The target is monothiol glutaredoxin-S4 from Arabidopsis thaliana.

Target sequence: MDKLQKMISEKSVVIFSKNSCCMSHTIKTLFIDFGVNPTIYELDEINRGKEIEQALAQLGCSPTVPVVFIGGQLVGGANQVMSLHLNRSLVPMLKRVGALWL

Starting minibinder sequence: NRAMPRPAIKTDRALRYLLRFLDGRIKDVQRVINVIDEAAAEVRRAPIPEADRRAAMELLGLFRNHL

Modelled complex:
Amino acid sequence: MDKLQKMISEKSVVIFSKNSCCMSHTIKTLFIDFGVNPTIYELDEINRGKEIEQALAQLGCSPTVPVVFIGGQLVGGANQVMSLHLNRSLVPMLKRVGALWL
Amino acid sequence: NRAMPRPAIKTDRALRYLLRFLDGRIKDVQRVINVIDEAAAEVRRAPIPEADRRAAMELLGLFRNHL
Repeated sequence: MDKLQKMISEKSVVIFSKNSCCMSHTIKTLFIDFGVNPTIYELDEINRGKEIEQALAQLGCSPTVPVVFIGGQLVGGANQVMSLHLNRSLVPMLKRVGALWL
Repeated sequence: NRAMPRPAIKTDRALRYLLRFLDGRIKDVQRVINVIDEAAAEVRRAPIPEADRRAAMELLGLFRNHL
């Protein structure tokens, strides 16, 4: 849990993903299109990825990746991120945490 | 391992088309709809976990409903 908290809080945009997951690729594309360089943890490639996955579930996250944190706050998966964008809330949020300017 | 599965490729293309439509770089909404529908067809038939299929179909539905 201490490791997960550090991972979440260390960078303005943090994505937990798996290379095997279709939706993880889609959400990465969205952030790159905005010019944001998210910090990405591929749970199917890192040591103790299953323990991190279990810790994410305890925070109320689905066992399904991607899981996105912005400014240390849980946003959710691809649907939640895209909903924020379509409601014009995502870019202001990214600016507020310093991931974007202008 | 950077190889993208085929439904991810199609869904990524659908997202890129939607983003270009939203910023005015694509004017033809029917073209965006067609790319979204192609991605949905690929997601339906792909050998992926059902939870991933459900999430991808929900996202593509979100794209389509916005148009």

All structures here are predicted, and every binding outcome is inferred from them rather than measured.

## Trial 1: L59F

Binder Leu59, on helix 3, lies against target Met23, Ala78, Asn79 and Met82. The predicted affinity class for L59F is improved, making it the running best.

Phe59 keeps a backbone hydrogen bond to target Asn79 and also reaches target Thr26. The larger ring probably fills this mostly nonpolar patch more completely.

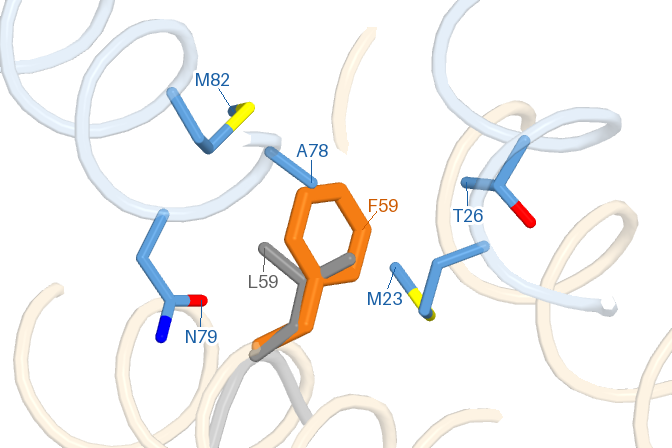
L59F, with the old side chain in gray, the new in orange, and target Met23, Thr26, Ala78, Asn79 and Met82 in blue. Here and below, any dashes link polar atoms that lie close in one sampled model; some don't hold up in repeat predictions, and the text doesn't count them.

## Trial 2: L22E+D23R+A55Q

On binder helix 1, Leu22 grazes target His85 and Leu86, while Asp23 has no stable partner. On helix 3, Ala55 brushes target Met23 and Asn79. With L22E+D23R+A55Q introduced, predicted affinity rises, and all three mutations carry forward.

Glu22 hydrogen-bonds to target His85, Arg23 forms a salt bridge with target Asp33, and Gln55 hydrogen-bonds to the backbone of target Val65 and Ala78. Each gains a polar partner, so this trial alone cannot assign credit.

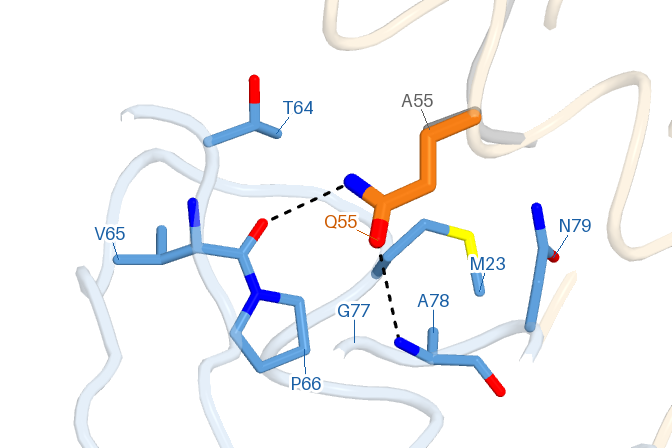
A55Q beside target Met23, Val65, Ala78 and Asn79.

## Trial 3: D12Q+R23N+E58N

Binder Asp12 (helix 1) hydrogen-bonds to target Thr29, binder Arg23 pairs with target Asp33, and binder Glu58 (helix 3) hydrogen-bonds to target Asn79. The mutant is classified as affinity-reducing in the prediction and is set aside.

Gln12 preserves its hydrogen bond, but Asn23 loses the salt bridge and the shorter Asn58 hardly reaches its partner. These losses may contribute, though no mutation is isolated.

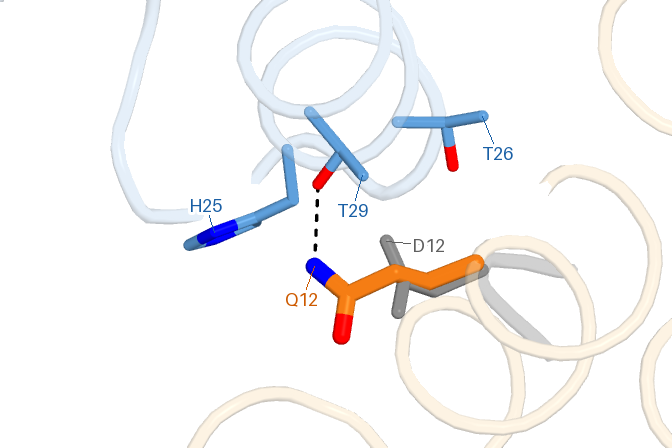
D12Q beside target His25, Thr26 and Thr29.

## Trial 4: R16L

In the running best, Arg16 on helix 1 makes no lasting target contact. Variant R16L is modelled as an improved binder and becomes the running best.

Leu16 rests against target Thr29, and binder Thr11 and Asp12 gain hydrogen bonds to target Thr26. Leucine plausibly suits the methyl group of target Thr29 better than a flexible, charged arginine does.

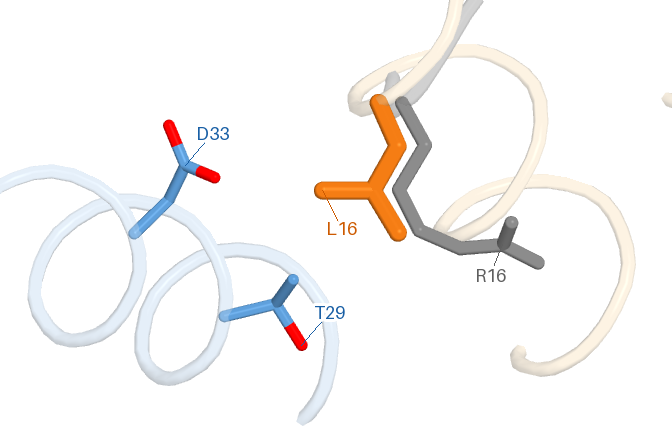
R16L near target Thr29 and Asp33.

## Trial 5: R23D

Binder Arg23 forms the salt bridge with target Asp33. Introduced alone, R23D is a neutral change for predicted binding, and Arg23 stays.

Asp23 finds no partner, but binder Arg20 now pairs with target Asp33. That compensation may explain why even a charge reversal is tolerated.

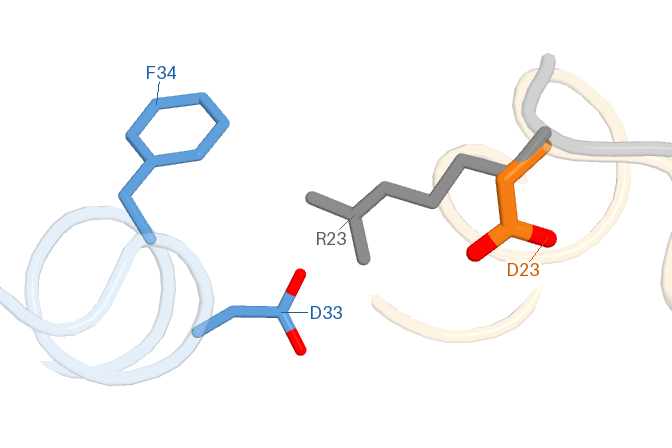
R23D near target Asp33 and Phe34.

## Trial 6: D12S

Binder Asp12 hydrogen-bonds to target Thr26 and Thr29. For the D12S variant, we'd expect binding on par with the running best's, so Asp12 remains.

Ser12 keeps the bond to target Thr26 and gives up target Thr29. A small polar side chain seems sufficient here.

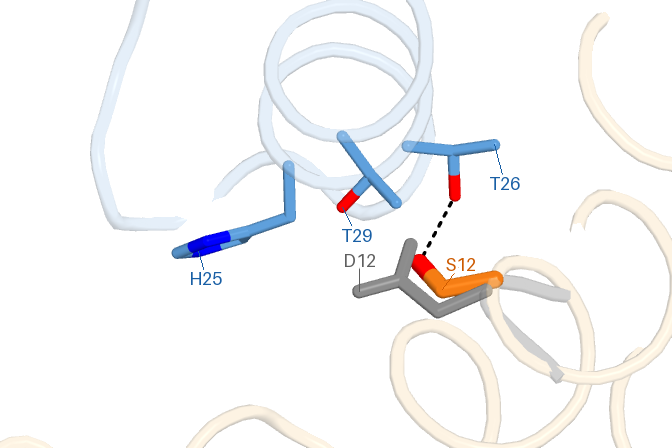
D12S beside target His25, Thr26 and Thr29.

## Trial 7: T11W

Binder Thr11, on helix 1, touches target Cys22 and hydrogen-bonds to target Thr26. The predicted affinity class for T11W is severely compromised, and the mutation is dropped.

Trp11 contacts target Cys22 and Met23, but neither it nor binder Asp12 bonds to target Thr26, and binder Met4 changes partners. The bulky indole probably shifts this end of the binder out of place.

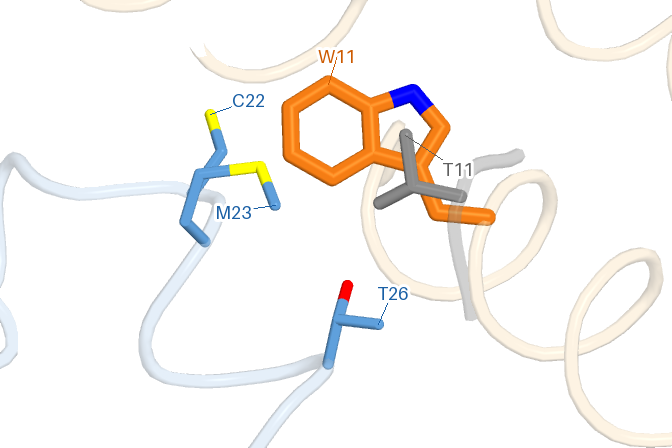
T11W beside target Cys22, Met23 and Thr26.

## Trial 8: H66R

Binder His66, at the end of helix 3, leans on target Leu86. With H66R introduced, computed affinity holds steady, and His66 is retained.

Arg66 keeps that contact and adds a hydrogen bond to the same residue's backbone. A bond at the interface's edge may gain little because water competes for it.

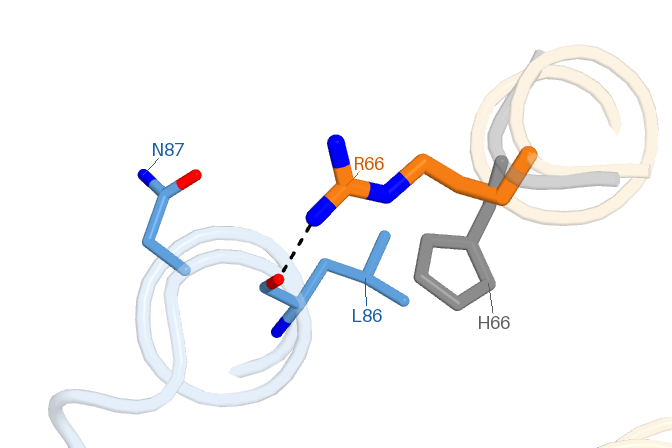
H66R near target Leu86 and Asn87.

## Trial 9: A8M

Binder Ala8, early in helix 1, sits against target Cys22 and His25. The prediction classifies A8M as affinity-reducing, so Ala8 stays.

Met8 touches the same residues, while binder Thr11 loses its contact with target Cys22 and its hydrogen bond to target Thr26. As with T11W, added bulk seems to disturb a close fit.

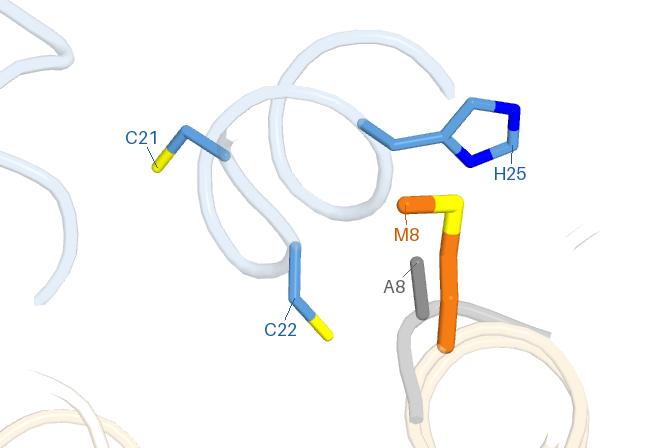
A8M beside target Cys21, Cys22 and His25.

## Trial 10: L62N

Binder Leu62, on helix 3, contacts target Asn79 and Met82. Variant L62N is modelled as equivalent to the running best and is not adopted.

Asn62 only skims target Asn79 and Leu86. Binder Gln55 gains contacts with target Ala78 and Asn79, perhaps offsetting the loss, while binder Glu58 still touches target Asn79 but no longer hydrogen-bonds to it.

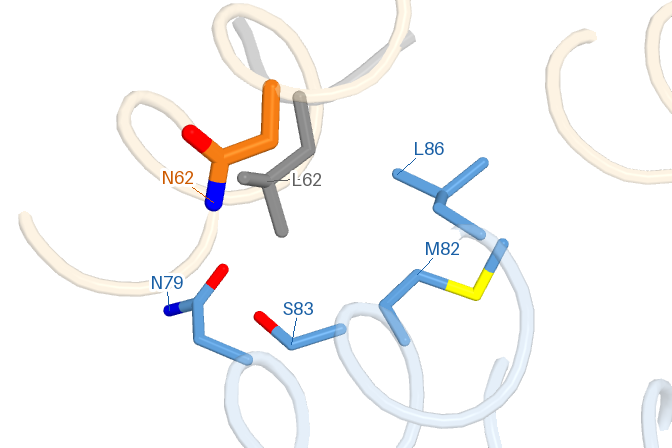
L62N near target Asn79, Met82, Ser83 and Leu86.

## Trial 11: Q55E

Binder Gln55 lies against target Met23 and hydrogen-bonds to the backbone of target Val65. Q55E is a setback for predicted binding, and Gln55 is kept.

Glu55 loses both interactions and bonds to target Asn79 instead. The likely reason is that glutamine's amide can donate a hydrogen bond to a backbone carbonyl, which charged glutamate cannot do despite its similar shape.

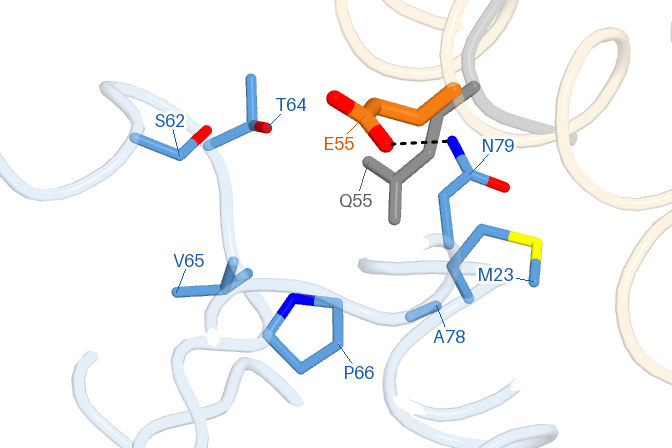
Q55E beside target Met23, Val65, Ala78 and Asn79.

## Trial 12: T11V+D52E+E58R

Binder Thr11 engages target Cys22 and Thr26. On helix 3, Asp52 grazes target Ser20, and binder Glu58 bonds to target Asn79. For this variant, we'd expect weaker binding than the running best's, and none of the mutations carries forward.

Val11 touches target Thr26 but has no hydroxyl to bond with it, Glu52 meets target Cys21, and Arg58 scarcely contacts target Asn79. The missing hydrogen bonds are plausible causes, but their effects cannot be separated.

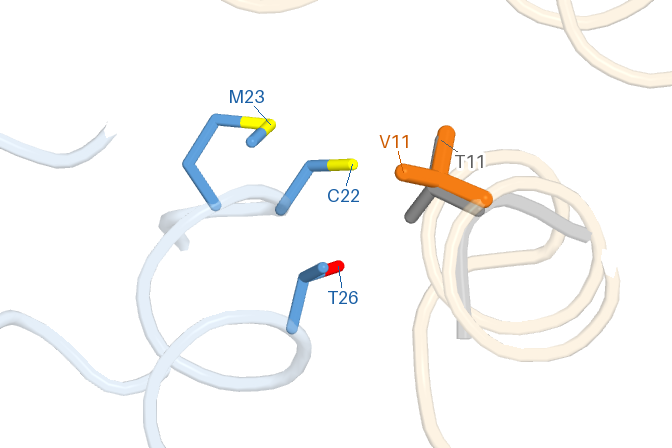
T11V beside target Cys22, Met23 and Thr26.

## Trial 13: N1S

Binder Asn1, in the N-terminal loop, has no persistent target contact. The predicted affinity class for N1S is improved, and it joins the running best.

Ser1 has no stable partner either, so the contacts do not explain this result.

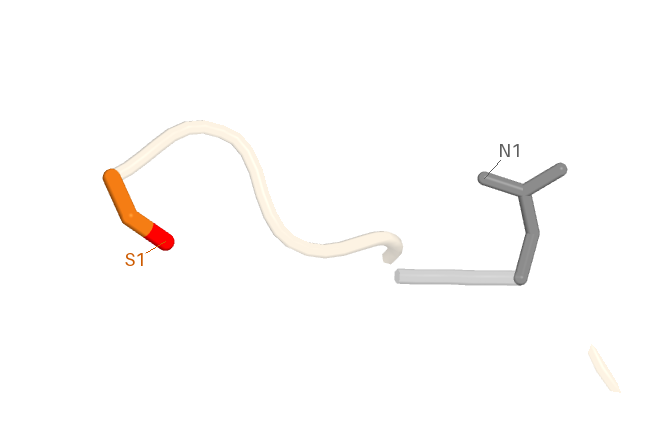
N1S, with the old binder laid onto the new pose and no target residue close enough to draw.

## Trial 14: F63M

Binder Phe63, on helix 3, rests on target Met82. With F63M introduced, predicted affinity rises, and the mutation is kept.

Met63 holds the same contact, while binder Gln55 settles against target Ala78 and binder Glu58 against target Asn79. The more flexible side chain may let helix 3 seat more closely.

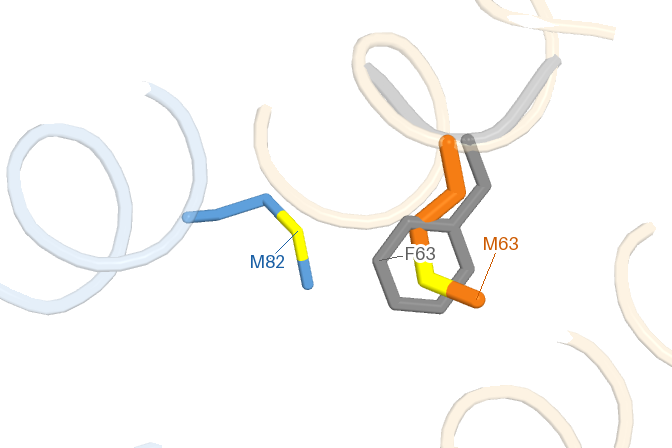
F63M beside target Met82.

## Trial 15: E22T

Binder Glu22 lies against target His85 and hydrogen-bonds to it. The computed classification for E22T is affinity-reducing, so Glu22 remains.

Thr22 makes no lasting contact, and interactions around the binder's N-terminus also rearrange. Threonine is probably too short to reach the histidine, and it is less favorable in a helix.

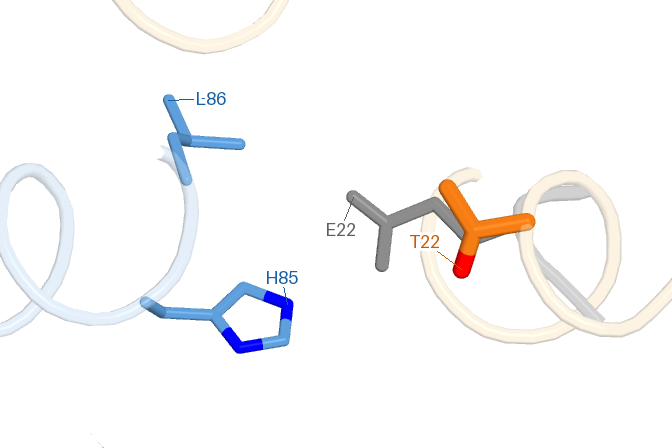
E22T near target His85 and Leu86.

## The overall best design

The best design carries N1S+R16L+L22E+D23R+A55Q+L59F+F63M. It is predicted to bind far better than the start, and its interface is modelled with confidence.

Final sequence: SRAMPRPAIKTDRALLYLLRFERGRIKDVQRVINVIDEAAAEVRRAPIPEADRRQAMEFLGLMRNHL

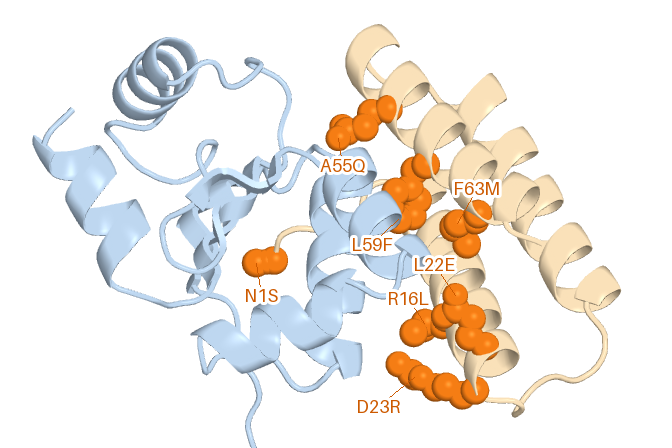
The final complex, with the target pale blue, the binder pale orange, and side chains that differ from the start as orange spheres.

## What this target wants

On binder helix 3, the predictions favor nonpolar side chains fitted to the patch around target Met23, Ala78 and Met82: phenylalanine at 59 and flexible methionine at 63. Position 55 does better with glutamine, which can donate a hydrogen bond to the target backbone, than with glutamate.

On helix 1, they favor small residues at 8 and 11 near target Cys22, leucine at 16 against target Thr29, and glutamate at 22 to reach target His85. Binder Leu15 and Leu19 also line the interface but are untested. Serine at binder position 1 is favored for no evident structural reason.

Binder positions 12, 23, 62 and 66 tolerate the single mutations tried, so a visible contact is not always a necessary one. Keeping binder Glu58 is prudent, although it changes only alongside other mutations. The predictions argue against a negative charge at 55, a short side chain at 22, and bulk at 8 or, above all, at 11.